# Reshaping an antibody interface with ribosomal protein L30

We begin with an antibody Fv set against bacterial 50S ribosomal protein L30, its CDR-H3 and CDR-L2 loops supplying most of the contacts. All structures and binding effects here come from computation, and none has been checked by experiment.

The target: MLRIKLVKSPIGQNPKNRATTQALGLRKISQVIEKEDTPSVRGMVHAIHHMLQVWDGETLIHDGTKVRKKATRKGRKPSEKRGADK

The starting design: VH: QVQLLESGAVLARPGTSVKISCKASGFDFTDSYFHWVKQRPGQGLEWIGGNDRRKGKIMYDPKFQGRVTITADTSTSTVFMELSSLRSEDTAVYYCARYVFWLLYYWGQGTLVTVSS VL: DIQMTQSPSSLSASVGDRVTITCKASQDIGLDLSWYQQKPEKAPKSLIYYADLLLDGVPSRFSGSGSGTDYTLTISSLQPEDFATYYCLQDFTPPWTFGGGTKVEIK

Modelled complex:
């Protein structure tokens, strides 16, 4: 049985991610749900995976708190100050 | 702690059958989806079949259908694969694996089956 | 049946190199693709599921990408422990099919 835990507030998310969170039945940080393996559930979990942890019993399979935003090096400018080199 | 422990190596003659066990521990066996994977010496991985959650039944690769039977014994938390009419190309390592959260997450150590005359 | 064409079948690389491995499916598999690492005489180890989601405990130098029919595993800076054979698996529809594997060898 898979346990999906909300670990990031939907309040700070764009409207699509908030709607997806609600469609999964998640409302509050630390809420845990159980879901069937359907294509729609896979898509919803993928869309908001940065907000989720997935557990198999006591084993953590996926940890959304460790998902990192990619920094783009294109369009990054050097700071007019030396701070950009820090 | 989740563990999948397979039965020991088998030496078999062509035309006979083999039945491999995979004993599970550390989780609820009754809500579990097990699959079997073949690997010939020096070759890649090949899916044999398993209990497909989305299909709700045991599915087999057509290449093995008719020769492979996958069963389970809930009282012993054990999954079995029986392969009949053994041929030399059935010489391989056979892995059991547990499907969790959209992948084969847990793997047994593998069972070597050697088919020789 | 969905055929998975994995390339290259082998490659030689040095520690620190960027390694890219591809799997092409014969039809759209809806991101239902996982990546596995296997070392000699060991069971496969899971790395990535649903094309681009990294399992807990897998080093961040591993990443997945792709959609539709084209999927990629990337190792951004190869480490000594990464010399292994890598496989993709589609689980979109039975029979489930692995790619043919990519053996990553030390140069």
């Amino acid at each position: 049985m898979l346990r999906i835990k909300l670990v990031k507030s939907p309040i700070g998310q764009n409207p699509k991610n908030r709607a997806t969170t609600q469609a999964l039945g998640l409302r509050k940080i630390s809420q845990v749900i159980e879901k069937e393996d359907t294509p729609s559930v896979r898509g919803m979990v993928h869309a908001i995976h940065h907000m989720l942890q997935v557990w198999d019993g006591e084993t953590l399979i996926h940890d959304g708190t460790k998902v990192r935003k990619k920094a783009t090096r294109k369009g990054r400018k050097p700071s007019e100050k030396r701070g950009a080199d820090k | 702690q989740v563990q999948l422990l397979e039965s020991g190596a088998v030496l078999a003659r062509p035309g006979t059958s083999v039945k491999i066990s995979c004993k599970a521990s550390g989780f609820d066996f009754t809500d579990s989806y097990f699959h079997w994977v073949k690997q010939r010496p020096g070759q890649g991985l090949e899916w044999i079949g398993g209990n497909d959650r989305r299909k709700g039944k045991i599915m087999y690769d057509p290449k093995f259908q008719g020769r492979v039977t996958i069963t389970a014994d809930t009282s012993t938390s054990t999954v079995f694969m029986e392969l009949s009419s053994l041929r030399s190309e059935d010489t391989a390592v056979y892995y059991c694996a547990r499907y969790v959260f959209w992948l084969l997450y847990y793997w047994g150590q593998g069972t070597l089956v050697t088919v020789s005359s | 049946d969905i055929q998975m064409t994995q390339s290259p079948s082998s490659l030689s690389a040095s520690v620190g190199d960027r390694v890219t491995i591809t799997c092409k499916a014969s039809q759209d598999i809806g991101l239902d693709l996982s990546w596995y690492q296997q070392k000699p005489e060991k069971a496969p180890k899971s790395l990535i599921y649903y094309a681009d989601l990294l399992l807990d405990g897998v080093p961040s130098r591993f990443s997945g990408s792709g959609s539709g029919t084209d999927y990629t595993l990337t190792i951004s800076s190869l480490q000594p422990e990464d010399f292994a054979t890598y496989y993709c698996l589609q689980d979109f529809t039975p029979p489930w099919t692995f790619g043919g594997g990519t053996k990553v060898e030390i140069k």

Numbering runs sequentially along each chain. Antibody residues carry a VH or VL label; unlabelled residues belong to the target.

In CDR-H3, VH Phe101 lies against Leu2, Val45, Val54 and Ile61, while VH Arg98 pairs with Asp56. The helix residue Arg42 is surrounded by side chains from both antibody chains, and CDR-L2 stretches from His46 to the strand around Ile61. Each mutant is compared with the parent, meaning the best design so far.

## 1. VH Tyr105Leu

This substitution is predicted to impair binding. Leucine still touches Ile61 from CDR-H3, as tyrosine did, but VL Asp32 stops packing against Arg42. Being hydrophobic is apparently not enough here; the broad ring may also support the loop.

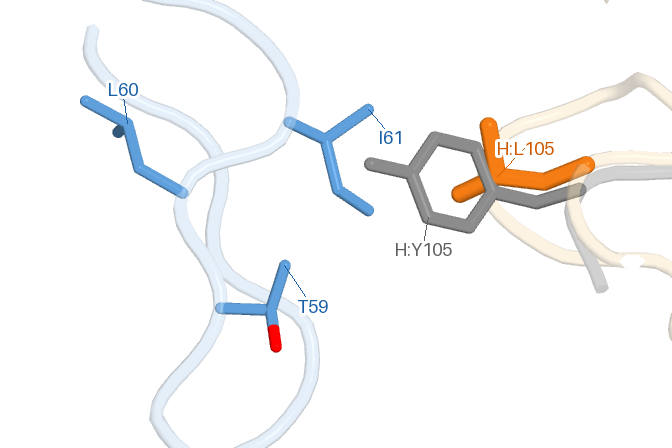
VH Tyr105Leu near Thr59, Leu60 and Ile61, with the old side chain gray, the new one orange and target residues blue. Dashes in these pictures mark polar contacts in a single prediction; the text goes by what most predictions agree on, which may be fewer bonds.

## 2. VL Tyr50Trp

The mutant underperforms badly in silico. The parent's CDR-L2 tyrosine rests against Arg42 and His46, whereas tryptophan yields no reliable docking arrangement. Its larger ring may not fit against the helix.

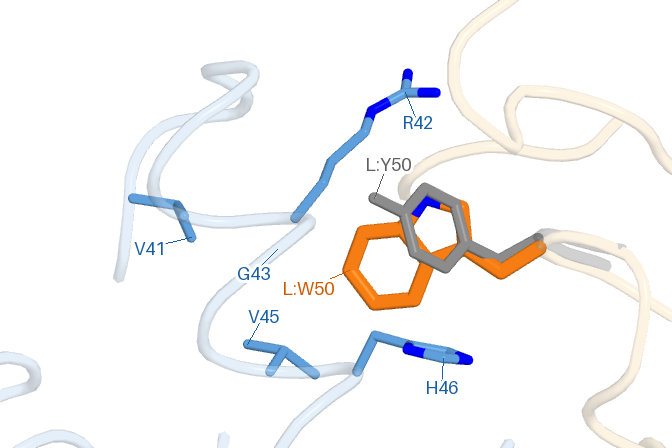
VL Tyr50Trp overlaid on the parent's pose, near Arg42 and His46.

## 3. VH Arg53Phe

By the score, this mutant is inferior. In CDR-H2, arginine touches Asp37; phenylalanine reaches Arg42 as well, but the antibody shifts and VL Asp32 loses its packing on Arg42. A rigid ring may intrude on this polar patch.

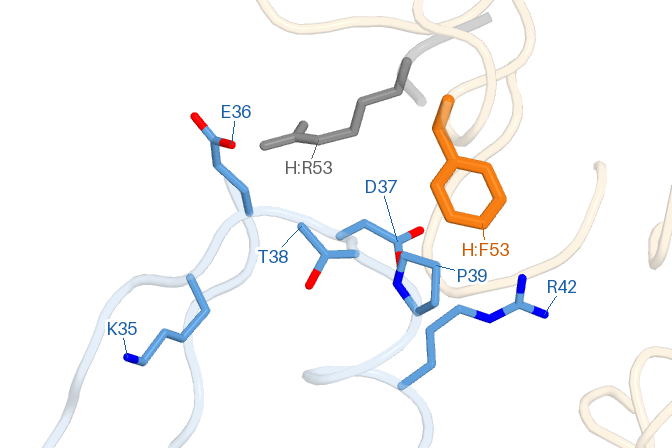
VH Arg53Phe beside Glu36, Asp37 and Arg42.

## 4. VL Tyr50Glu

Glutamate here is predicted to be highly damaging. An acid might seem a natural partner for Arg42, yet the complex can no longer be placed with confidence. Taken with the tryptophan result, this suggests that Arg42 and His46 suit a ring of tyrosine's size.

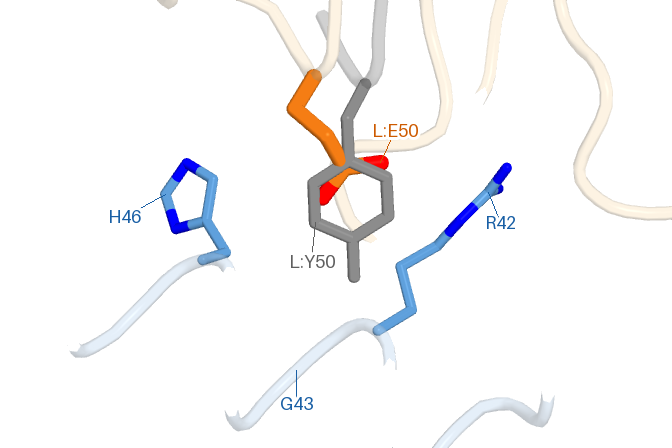
VL Tyr50Glu beside Arg42, Gly43 and His46.

## 5. VH Trp102Arg + VL Asp56Phe

Together these are predicted to be deleterious. VH Arg102 still touches Arg42, like charge against like, but lacks tryptophan's Val45 packing and Asp37 hydrogen bond. VL Phe56 keeps the backbone bond to Ile61 and touches Asp63, but forfeits the Lys66 salt bridge. The pose moves, and VH Arg53, Tyr99 and Phe101 also lose contacts. We cannot divide the blame between the substitutions.

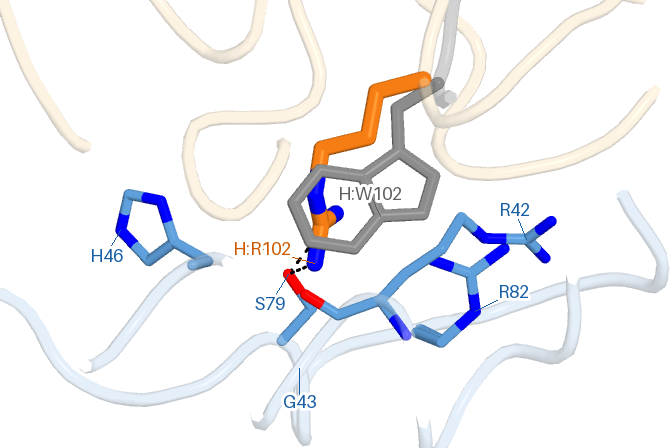
VH Trp102Arg near Arg42, Gly43 and His46, with the parent laid onto the mutant's pose.

## 6. VH Tyr99Glu + VH Trp102Ile

This pair is far inferior by the score. Out go the CDR-H3 tyrosine that hydrogen-bonds to Arg42 and the tryptophan that covers Arg42 and Val45, and no dependable pose remains. Either loss could be responsible.

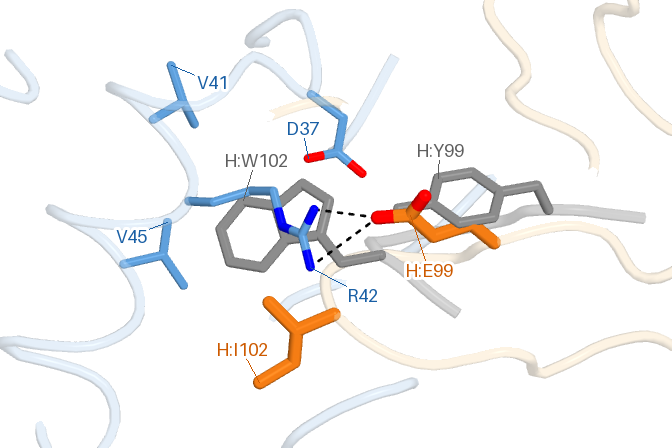
VH Tyr99Glu + VH Trp102Ile near Asp37, Arg42 and Val45.

## 7. VH Tyr99Arg

Arginine is predicted to impair binding severely. It would put a positive charge where tyrosine hydrogen-bonds to Arg42, and the docking becomes uncertain. Repulsion is plausible, although the preceding acidic mutant leaves open that the ring itself matters.

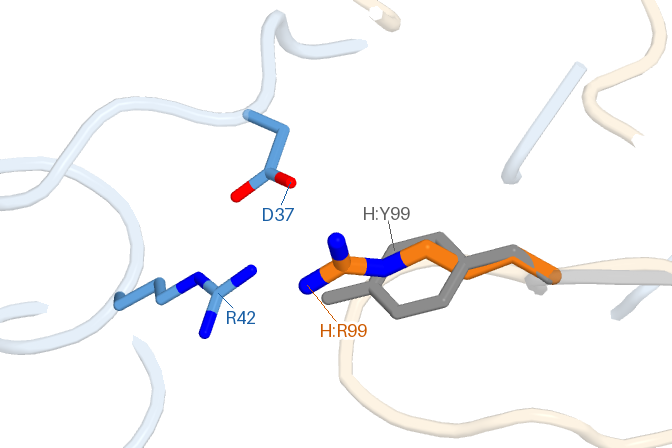
VH Tyr99Arg overlaid on the parent's pose, near Asp37 and Arg42.

## 8. VL Asp56Ala

This substitution is predicted to be neutral, so the parent stays. Alanine at this CDR-L2 position keeps the Leu60 contact and the backbone bond to Ile61, and now packs on Ile61 too. Losing the Lys66 salt bridge may be offset by removing a negative charge near Asp63.

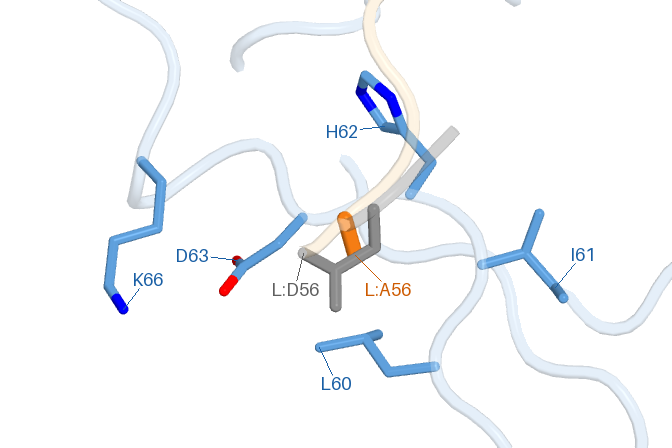
VL Asp56Ala beside Leu60, Ile61, Asp63 and Lys66.

## 9. VH Val100Asp

In silico, the mutant underperforms by a wide margin. Valine in CDR-H3 lies against the target's Asp56, so the substitution would bring acid against acid. That probably explains why no convincing pose emerges.

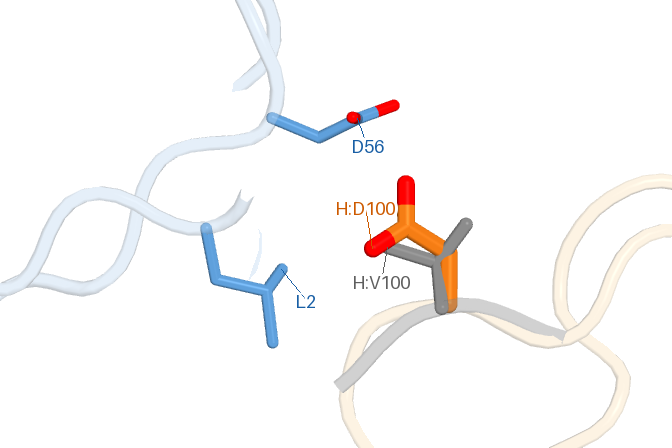
VH Val100Asp overlaid on the parent's pose, near the target's Leu2 and Asp56.

## 10. VL Asp32Ser

Serine is predicted to be strongly deleterious. The CDR-L1 aspartate forms a salt bridge with Arg42, which a short, neutral side chain cannot reproduce, and the binding mode is left unresolved. This charge pair appears to anchor the helix.

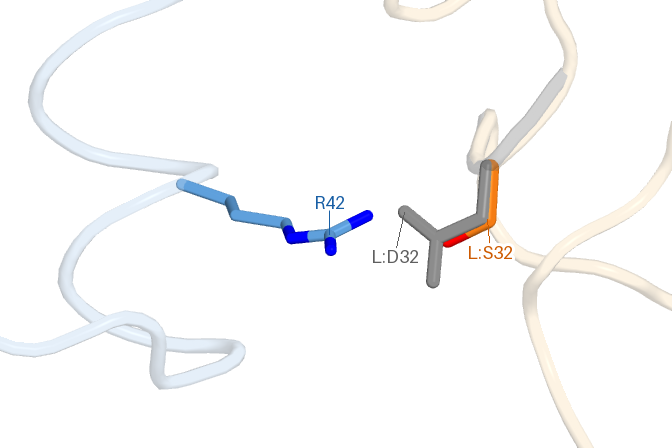
VL Asp32Ser overlaid on the parent's pose, near Arg42.

## 11. VL Tyr49Thr

This substitution is predicted to improve binding, and the mutant becomes the parent. The framework tyrosine packed against His62 and hydrogen-bonded to it; threonine makes no persistent target contact. Instead, the backbone of VL Leu54 bonds to His62, perhaps because removing the ring lets CDR-L2 settle differently.

Meanwhile VH Phe101 leaves Val45, VL Asp32 loses its Arg42 packing, and VL Asp91 its Arg42 salt bridge. Contacts alone therefore do not fully explain the gain.

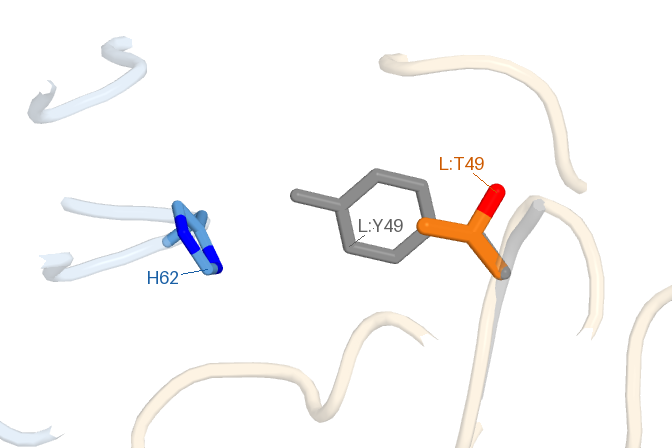
VL Tyr49Thr beside His62.

## 12. VH Tyr105Asp

The mutant is markedly inferior to its new parent by the score. Tyrosine's packing on Ile61 gives way to an uncertain pose. A short, charged side chain is probably a poor cover for that hydrophobic surface.

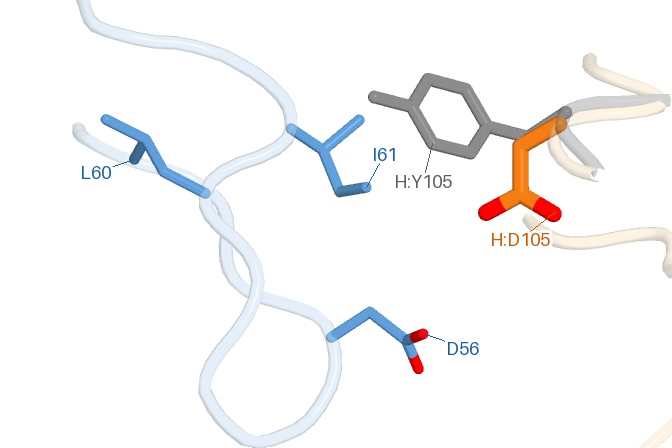
VH Tyr105Asp overlaid on the parent's pose, near the target's Asp56, Leu60 and Ile61.

## 13. VH Tyr106Trp + VL Leu53Arg

The combination is predicted to be very damaging. It removes the CDR-H3 hydroxyl that bonds to the target's Asp56, and puts a charge where CDR-L2 leucine nestles against His46 and His49. No trustworthy complex results, and the individual effects cannot be separated.

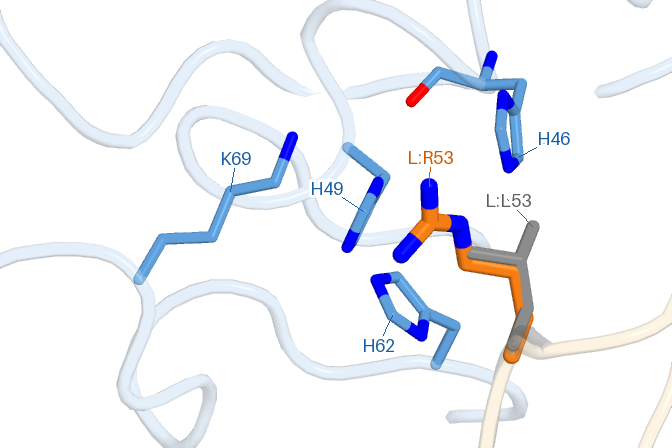
VL Leu53Arg overlaid on the parent's pose, near His46, His49 and His62.

## 14. VH Tyr105Arg

Here the mutant underperforms heavily in silico. Arginine fails to hold Ile61 or any other target residue, and neighbouring VH Tyr106 loses its hydrogen bond to the target's Asp56. With leucine, aspartate and arginine all behind tyrosine, the position seems to need an uncharged ring.

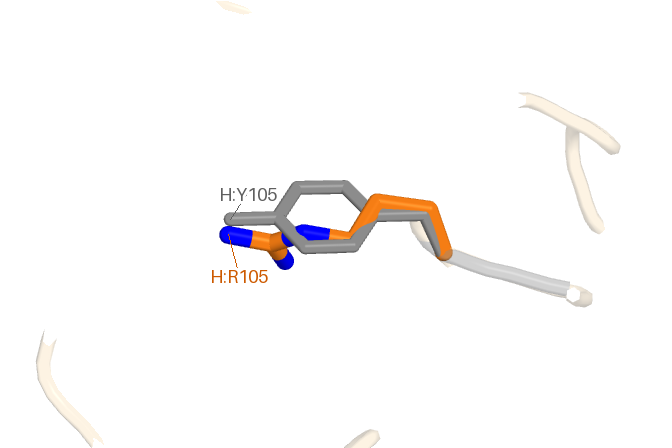
VH Tyr105Arg, with the parent laid onto the mutant's pose and no target residue close enough to draw.

## 15. VL Leu54Phe

Phenylalanine is predicted to be advantageous, and we carry it forward. Leucine offered only its backbone bond to His62. The ring preserves that bond and adds packing against His62, Lys66 and Val67, while VH Tyr106 gains packing on the target's Asp56. The larger side chain seems to fill unused space beside CDR-L2.

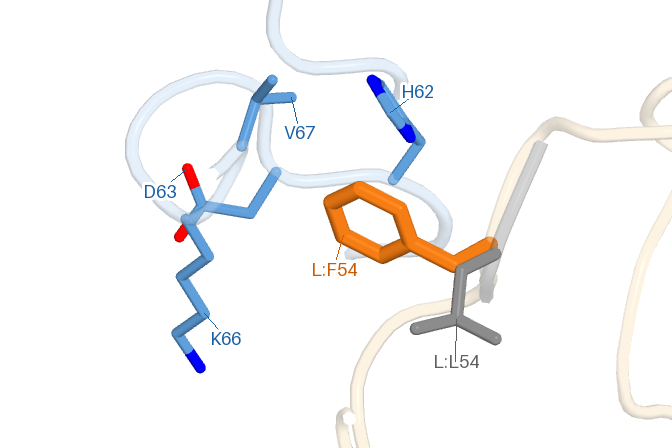
VL Leu54Phe beside His62, Asp63, Lys66 and Val67.

## 16. VH Arg53Ser + VL Asp52Ser

The double mutant outperforms the parent in silico and replaces it. By this stage VH Arg53 forms salt bridges with Glu36 and Asp37; serine merely grazes Asp37, and VH Arg54 gains packing there. In CDR-L2, VL Ser52 keeps aspartate's hydrogen bond to His46 without the charge. The contacts offer no clear reason for the gain, and neither substitution can take the credit alone.

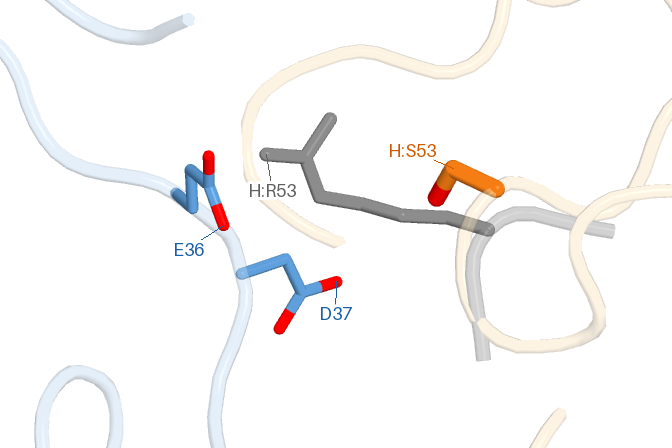
VH Arg53Ser beside Glu36 and Asp37.

## 17. VH Phe101Leu + VH Tyr106Phe

These substitutions are predicted to impair binding greatly. VH Phe101 spans Leu2, Val54, Ile61 and His62, but leucine reaches only Ile61. VH Phe106 spreads onto Thr59 and Ile61 yet cannot hydrogen-bond to the target's Asp56, and VL Leu53 slips off His46. New hydrogen bonds from VH Ser53 and Trp102 to Asp37 evidently do not compensate. Either substitution, or both, could drive the decline.

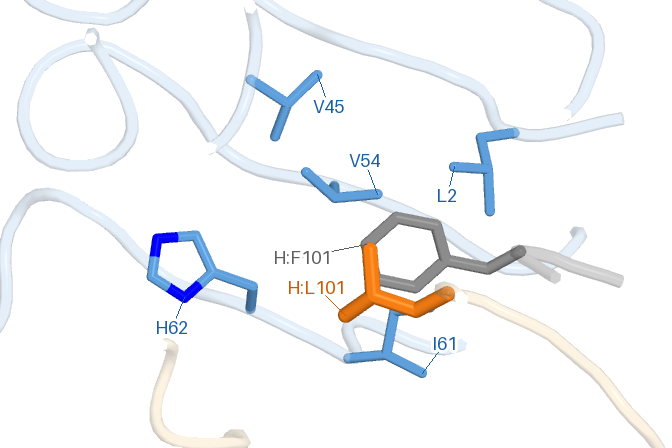
VH Phe101Leu among Leu2, Val45, Val54, Ile61 and His62.

## The resulting design and what the target favors

The best design is mutant 16, carrying VH Arg53Ser + VL Tyr49Thr + VL Asp52Ser + VL Leu54Phe. It is far superior to the start by the score, and its interface is predicted with confidence.

Its sequence: VH: QVQLLESGAVLARPGTSVKISCKASGFDFTDSYFHWVKQRPGQGLEWIGGNDSRKGKIMYDPKFQGRVTITADTSTSTVFMELSSLRSEDTAVYYCARYVFWLLYYWGQGTLVTVSS VL: DIQMTQSPSSLSASVGDRVTITCKASQDIGLDLSWYQQKPEKAPKSLITYASLFLDGVPSRFSGSGSGTDYTLTISSLQPEDFATYYCLQDFTPPWTFGGGTKVEIK

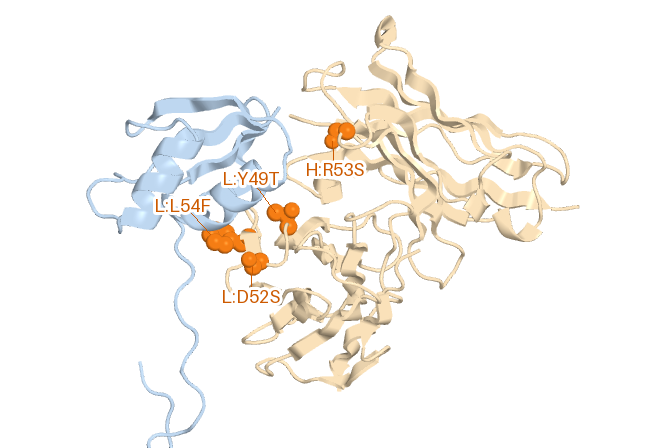
The whole final complex, with the target pale blue, the antibody pale orange and side chains that differ from the start as orange spheres.

Around Arg42, the predictions favor an acid at VL 32 and tyrosines at VH 99 and VL 50. Along the strands, they favor tyrosine at VH 105 against Ile61 and an uncharged residue at VH 100 against the target's Asp56. VH Phe101, Trp102 and Tyr106 and VL Leu53 also look worth keeping, though they were changed only in pairs.

Near His62, the modelled preference is for a small residue at VL 49 and an aromatic one at VL 54, with backbone hydrogen bonds from CDR-L2 to Ile61 and His62. VL 56 accepts alanine, and serines at VH 53 and VL 52 are favored together.

The predictions argue against extra bulk at VL 50, a ring at VH 53, like charges facing Arg42 or the target's Asp56, and trading the central aromatic side chains for charged ones, even when the new charge looks complementary.